# Designing a minibinder against a Nioella DUF982 domain-containing protein

Target, the DUF982 domain-containing protein from Nioella: MIETHWGDPIRLVLSPEGGTQRVTTIEQASYWLRKKWPVANQDRDFALAQIDAAMHCLVPAGAARRAFISAARTAGFKAYGTDLAAAC

Starting binder: GSEDDEEEFEFLYEQAKALMKLGRILGDEEASPEKKEAVRRFLKRNPETVSSILDKFARLVKKSGRFKDREKRSIVKAARKMKKLLREIKEES

Here is the predicted structure of the unmutated complex.
Amino acid sequence: MIETHWGDPIRLVLSPEGGTQRVTTIEQASYWLRKKWPVANQDRDFALAQIDAAMHCLVPAGAARRAFISAARTAGFKAYGTDLAAAC
Amino acid sequence: GSEDDEEEFEFLYEQAKALMKLGRILGDEEASPEKKEAVRRFLKRNPETVSSILDKFARLVKKSGRFKDREKRSIVKAARKMKKLLREIKEES
């Protein structure tokens, strides 16, 4: 599997005292959603599906990136990044 | 609006465009069976979320001044077609 950079890094604020996590690749985002996510909601599941679709070039990486940011916010993270689509 | 409203609009617009493209792939007789299967697998994972995004976007389009009447009708029709495909895919499982 080729590791895919999806644009500018996304920064997740983990907690007021915990600092930030940089998410720079689709694979990192997938890992966080599967292994480090504090909730199991529809937004998490949708972000995973969008990431999978982006890895198969069915959707733009930007759509997956936006879905990840939305999922992070509904999980209670503060998340930001610019919405630049990686090549597919 | 506010910064949050613009961000939500951009999210819904980008997601709706991607989802409608997936629906067009399913209806394209020239698309490979492998590609159609990947699209079906994607849609089966989150049918309620996909439907919700399409509904929210259609409502935004109807109220928005950003679209001409022809564009509004085309978008709403495409969203309805996509929701019909979702029901058919759900029934296949």

All structures and binding effects here are computational predictions, not experimental measurements.

## Binder helices 1 to 3 and the loop after helix 2

In the variant with p.Glu14Tyr, p.Gln15Arg and p.Ala18Leu (helix 1) and p.Glu48Leu (helix 3), the predicted interaction is weakened. Neither it nor the starting binder docks reliably, so no contacts explain the drop.

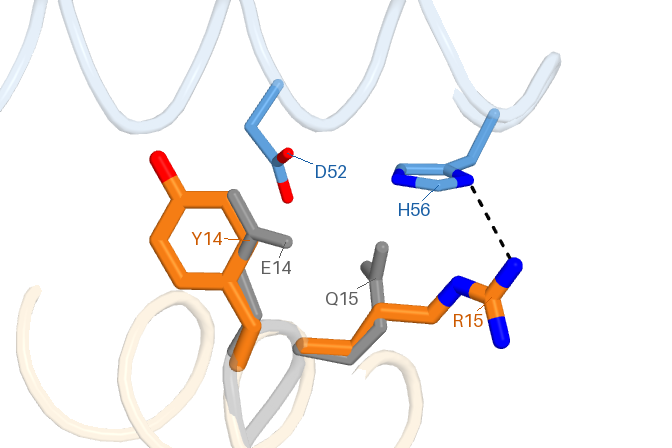
Binder p.Gln15Arg and p.Glu14Tyr near target Asp52 and His56, with the old binder overlaid on the new pose (old side chains gray, new orange, target blue). The close-ups each come from a single predicted structure, whose polar contacts are dashed; the text follows the consensus of the predictions, so the two can differ.

Bearing p.Glu10Asp and p.Ala18Lys (helix 1), p.Arg45Pro (helix 2) and p.Asn46Asp (loop), the binder is predicted to bind less strongly. Proline can disrupt a helix, but the placement remains too uncertain to assign a cause.

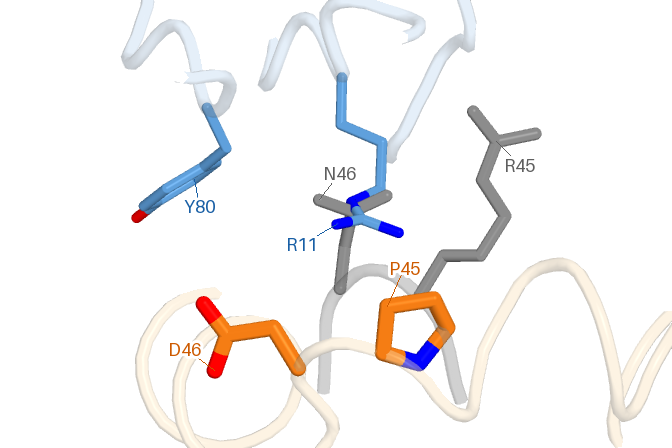
Binder p.Asn46Asp and p.Arg45Pro near target Arg11 and Tyr80, with the old binder overlaid on the new pose.

With p.Glu10Gln and p.Asn46Glu, the modelled grip is worse. This moves a negative charge from helix 1 to the loop, again without a dependable interface to interpret.

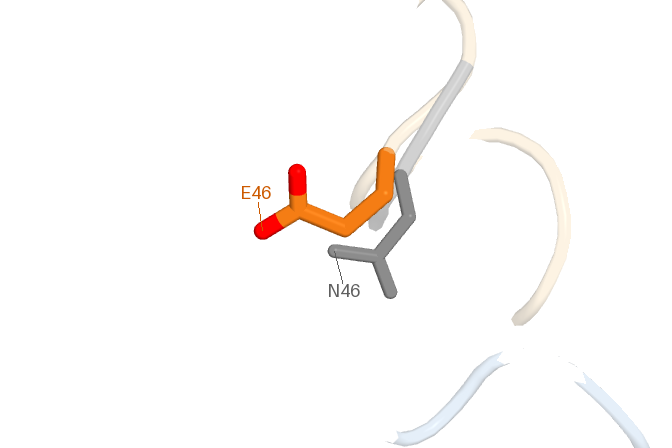
Binder p.Asn46Glu, with the old binder overlaid on the new pose and no target residue close enough to draw.

Following p.Ala38His and p.Arg45Tyr, the complex shows impaired predicted binding. These two rings on helix 2 leave the docking unresolved, and the starting binder remains the running best.

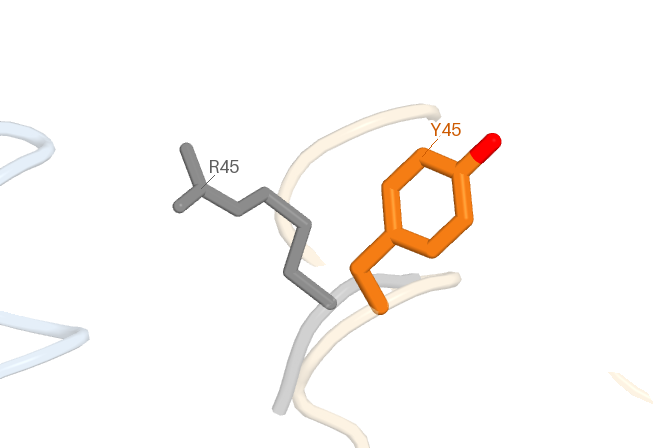
Binder p.Arg45Tyr, with the old binder overlaid on the new pose and no target residue close enough to draw.

Relative to the running best, the variant with p.Phe11Tyr (helix 1) and p.Ile53Phe (helix 3) is predicted to bind far better. A well-defined pose appears, with binder Tyr11 lying against target Arg66, Ala67 and Ser70, and binder Phe53 against target Phe46.

Tyrosine plausibly suits that partly polar patch, offering a ring for packing and a hydroxyl comfortable near water, while Phe53 gives the target's aromatic ring an aromatic partner. The mutations arrive together, so neither gets sole credit. This becomes the running best.

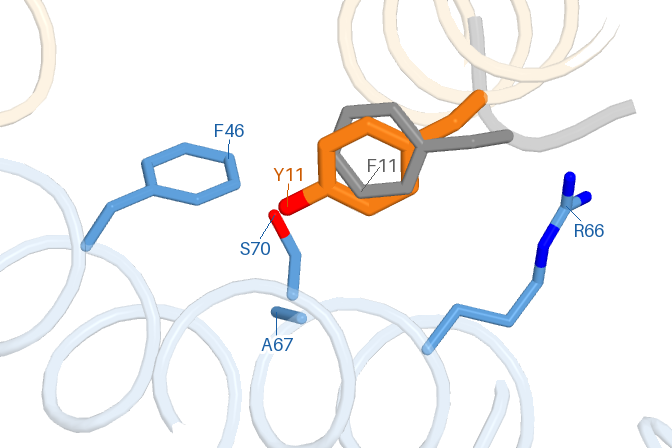
Binder p.Phe11Tyr with target Phe46, Arg66, Ala67 and Ser70.

## Around target Ala49, Leu58 and Ala63

In the variant with p.Glu14Ser, p.Phe42Ser, p.Asn46Phe and p.Phe53Val, the predicted interaction is greatly weakened and the pose becomes uncertain. In the running best, binder Phe42 on helix 2 covers target Ala49, Asp52, Ala53 and Leu58. Binder Asn46 rests on target Ala49 and hydrogen-bonds to Asp52, while binder Glu14 only grazes target Arg66. Shrinking Phe42 and Phe53 while removing that hydrogen bond probably strips away several supports at once.

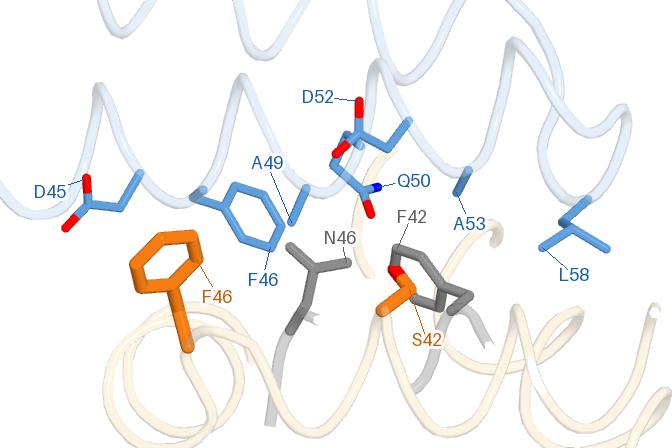
Binder p.Phe42Ser and p.Asn46Phe with target residues including Ala49, Asp52, Ala53 and Leu58.

Bearing p.Glu14Ala and p.Phe42Ile, the binder is expected to bind far less strongly, with no settled pose. Since Glu14 makes so little contact, Phe42 is the likelier loss. Isoleucine is hydrophobic too, but its short, branched shape may not cover the target's alanines as a flat ring does.

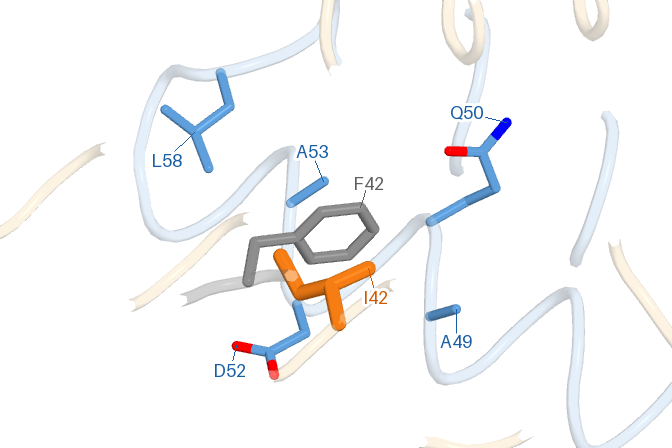
Binder p.Phe42Ile with target Ala49, Gln50, Asp52, Ala53 and Leu58.

With p.Glu10Leu and p.Val39Tyr, the computed grip is much worse and reliable docking is lost. Binder Glu10 only brushes target Arg66, as binder Val39 on helix 2 does target Leu58. A bulky tyrosine might crowd that edge, or the negative charge near Arg66 might matter, but such light contacts explain little.

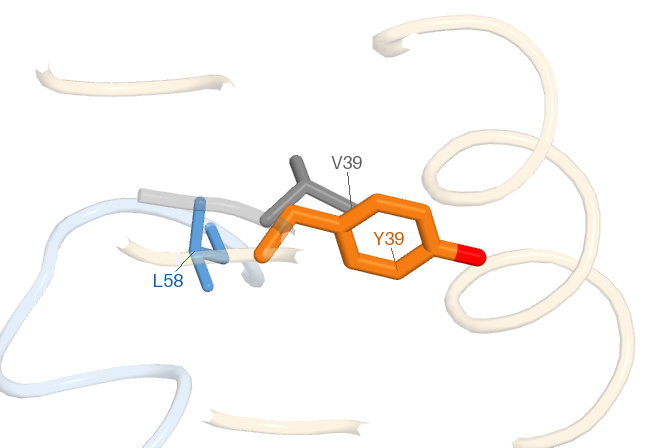
Binder p.Val39Tyr beside target Leu58.

Following p.Gln15Leu and p.Phe42Lys, predicted binding is severely impaired and the pose is unresolved. Binder Gln15 normally packs against target Phe46 and Ala63, hydrogen-bonding to Gln50 and the Ala63 backbone. Leucine's side chain cannot make those bonds, and lysine at 42 brings charge to a largely nonpolar patch. Either could be responsible.

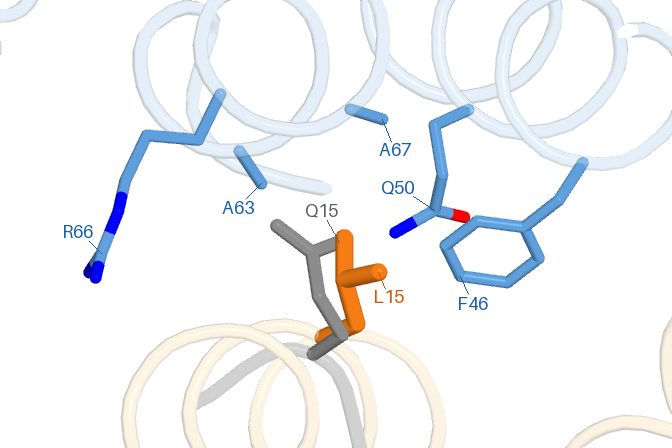
Binder p.Gln15Leu with target Phe46, Gln50, Ala63, Arg66 and Ala67, the variant overlaid on the earlier pose.

Relative to the running best, the variant with p.Leu22Phe and p.Asn46Asp probably binds far worse, and the model no longer places it with confidence. Binder Leu22 on helix 1 sits against target Leu58, where a ring may fit poorly. Aspartate at 46 would also replace a hydrogen-bond donor with a negative charge facing target Asp52, a likely repulsion.

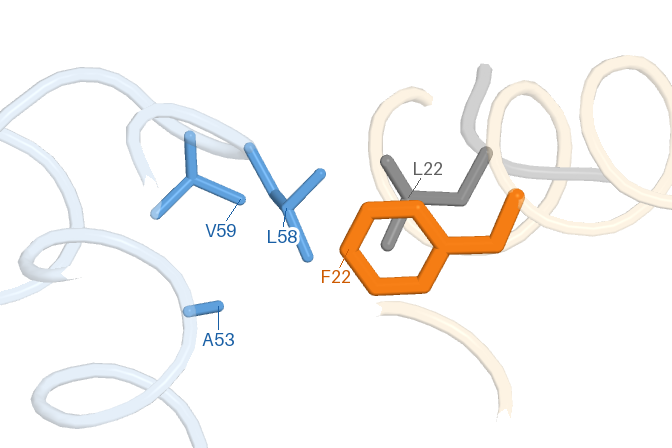
Binder p.Leu22Phe with target Ala53, Leu58 and Val59.

## Around target Phe46 and Asp52

In the variant with p.Gln15Arg, p.Leu19Ile, p.Asn46Val and p.Phe53Met, the modelled interaction is sharply weakened, leaving no trustworthy pose. Binder Gln15, Leu19 and Phe53 all touch target Phe46, so much of that ring's surroundings changes at once. Valine also cannot keep the hydrogen bond from binder position 46 to target Asp52. The individual effects cannot be separated.

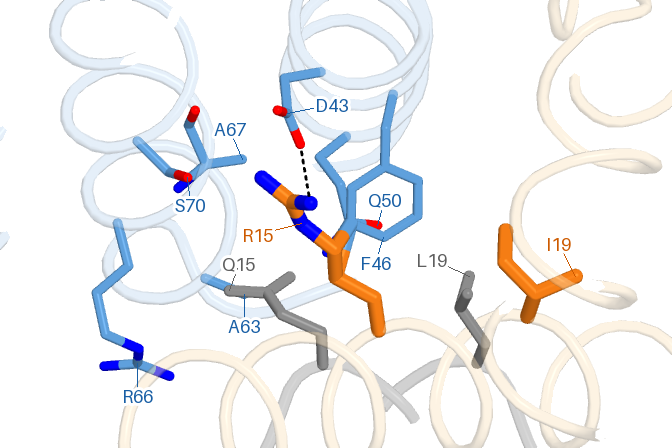
Binder p.Gln15Arg and p.Leu19Ile with target residues including Phe46, Gln50 and Ala63.

Bearing p.Ala38Phe, p.Phe42His, p.Arg45Tyr and p.Lys56Asn, the binder is predicted to bind much less strongly, and its placement is uncertain. Tyrosine cannot replace the salt bridge from binder Arg45 to target Asp52, and histidine is smaller and more polar than Phe42. Binder Ala38 and Lys56 only skim target Leu58 and Asp43, respectively, so their roles are less clear.

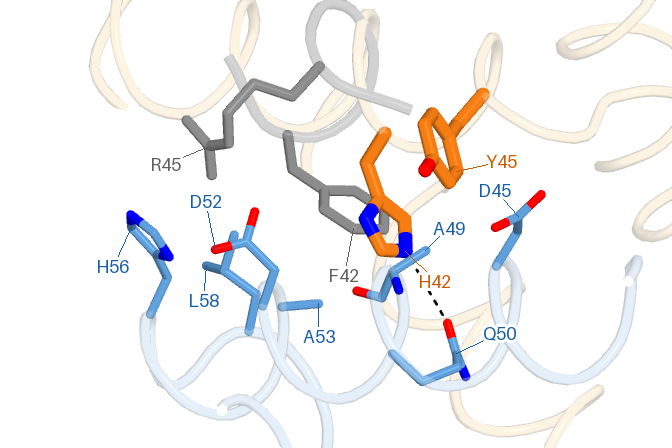
Binder p.Phe42His and p.Arg45Tyr with target residues including Ala49, Asp52, Ala53 and Leu58.

With p.Glu8Arg, p.Arg45Lys, p.Asn46Tyr and p.Ala58Ile, the predicted grip is better. Binder Lys45 keeps the salt bridge to target Asp52. Binder Tyr46 retains both the Ala49 contact and the hydrogen bond to Asp52, and now also packs against that aspartate, which binder Phe42 no longer does. Binder Lys56 on helix 3 gains a salt bridge to target Asp43.

Binder positions 8 and 58 make no lasting target contact before or after. Tyrosine's combination of broad ring and donor is an attractive explanation, but it is not tested alone. All four mutations carry forward into the new running best.

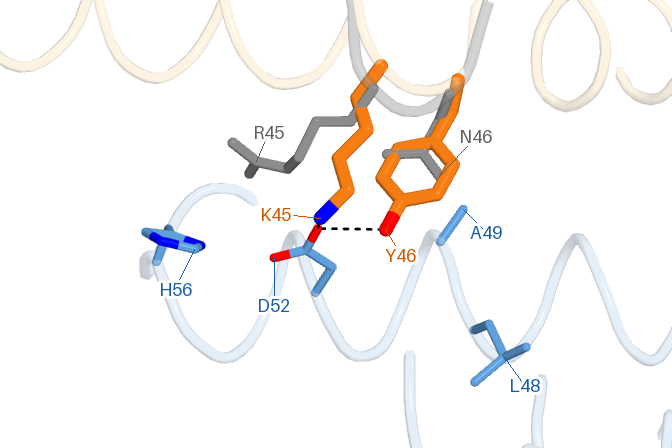
Binder p.Asn46Tyr and p.Arg45Lys with target Leu48, Ala49, Asp52 and His56.

## Along the target loop from Cys57 to Pro60

Following p.Phe42Trp and p.Lys84Arg, predicted binding is essentially unchanged. Binder Trp42 keeps the packing on target Ala49, Ala53 and Leu58, reaches Asp52 and hydrogen-bonds to the Ala49 backbone. Binder Ala18, however, loses touch with target Val59, and position 84 on helix 4 stays out of steady contact. The patch seems to accept a larger ring without net benefit, so the running best stands.

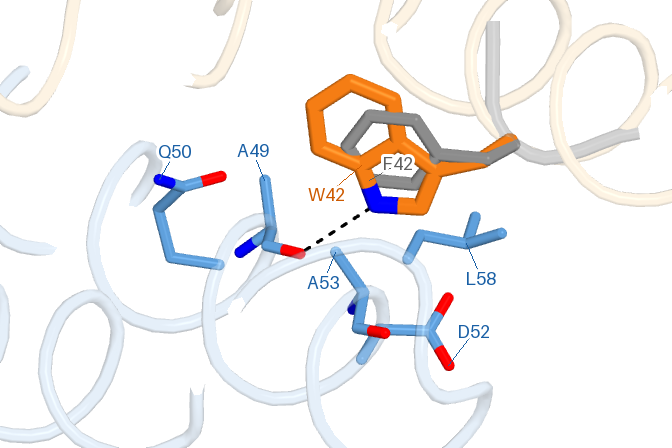
Binder p.Phe42Trp with target Ala49, Gln50, Asp52, Ala53 and Leu58.

Relative to the running best, the variant with p.Lys35Arg and p.Ser52Ala probably binds about the same. Binder Lys35 on helix 2 packs against target Leu58, whereas arginine only brushes Cys57. Binder position 52 on helix 3 grazes target Gln42 either way. Both positions appear tolerant, and neither mutation is kept.

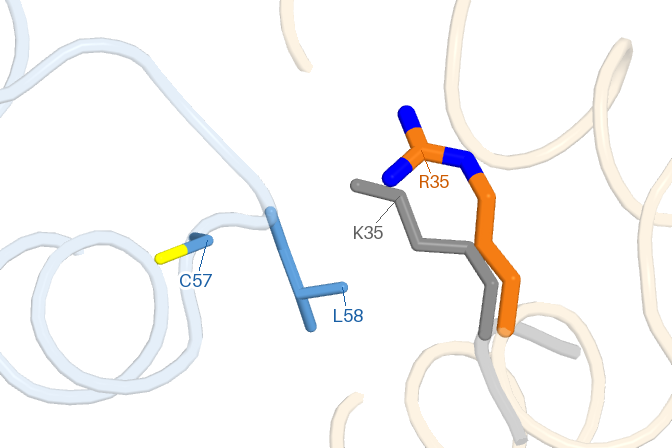
Binder p.Lys35Arg with target Cys57 and Leu58.

In the variant with p.Ala18Leu and p.Ser52Ala, the computed interaction is preserved at about the same strength. Binder Leu18 keeps the contact with target Val59 and extends to Pro60, while binder Ala52 again grazes target Gln42. The extra packing at this edge apparently adds little, and the running best is retained.

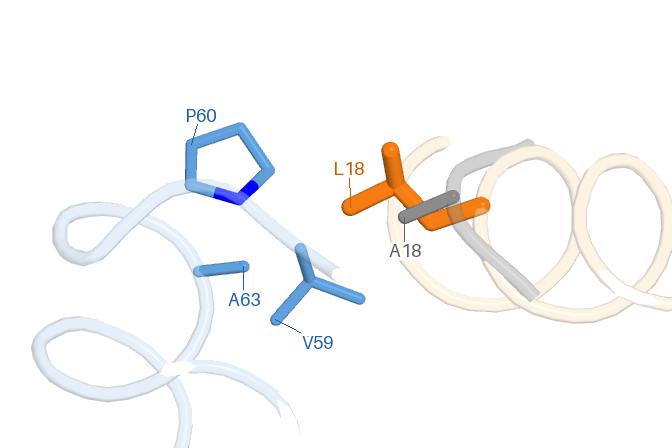
Binder p.Ala18Leu with target Val59, Pro60 and Ala63.

## What the predictions favor at this interface

The overall best design carries p.Glu8Arg, p.Phe11Tyr, p.Arg45Lys, p.Asn46Tyr, p.Ile53Phe and p.Ala58Ile. It has a confidently modelled interface and is predicted to bind far better than the start.

Final binder: GSEDDEERFEYLYEQAKALMKLGRILGDEEASPEKKEAVRRFLKKYPETVSSFLDKFIRLVKKSGRFKDREKRSIVKAARKMKKLLREIKEES

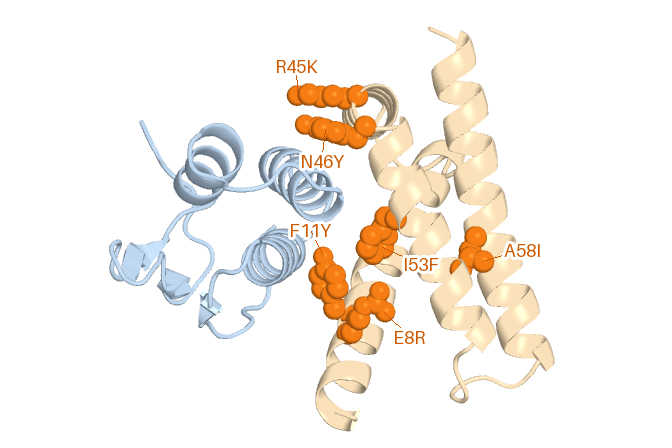
The final complex, with the target pale blue, the binder pale orange and side chains that differ from the start as orange spheres.

The predictions favor binder Tyr11 against target Arg66, Ala67 and Ser70, together with binder Phe53 against target Phe46. Binder Leu19 and Thr49 also flank that ring, as does Gln15, whose amide bonds to target Gln50 and the Ala63 backbone.

Over target Ala49, Ala53 and Leu58, they favor a large hydrophobic ring at binder position 42, either phenylalanine or tryptophan, with binder Leu22 also meeting Leu58. Target Asp52 is best served by a positive charge at binder position 45 and a neutral hydrogen-bond donor at 46, with lysine and tyrosine in the best design. Salt bridges from binder Glu7 to target Arg73 and binder Lys56 to target Asp43 complete the interface.

The predictions argue against smaller or charged residues at binder position 42, an acid facing target Asp52, replacing binder Gln15 or Phe53, and extra bulk at binder positions 22, 38 and 39 near target Leu58. Each warning comes from variants with several mutations, so each remains an inference.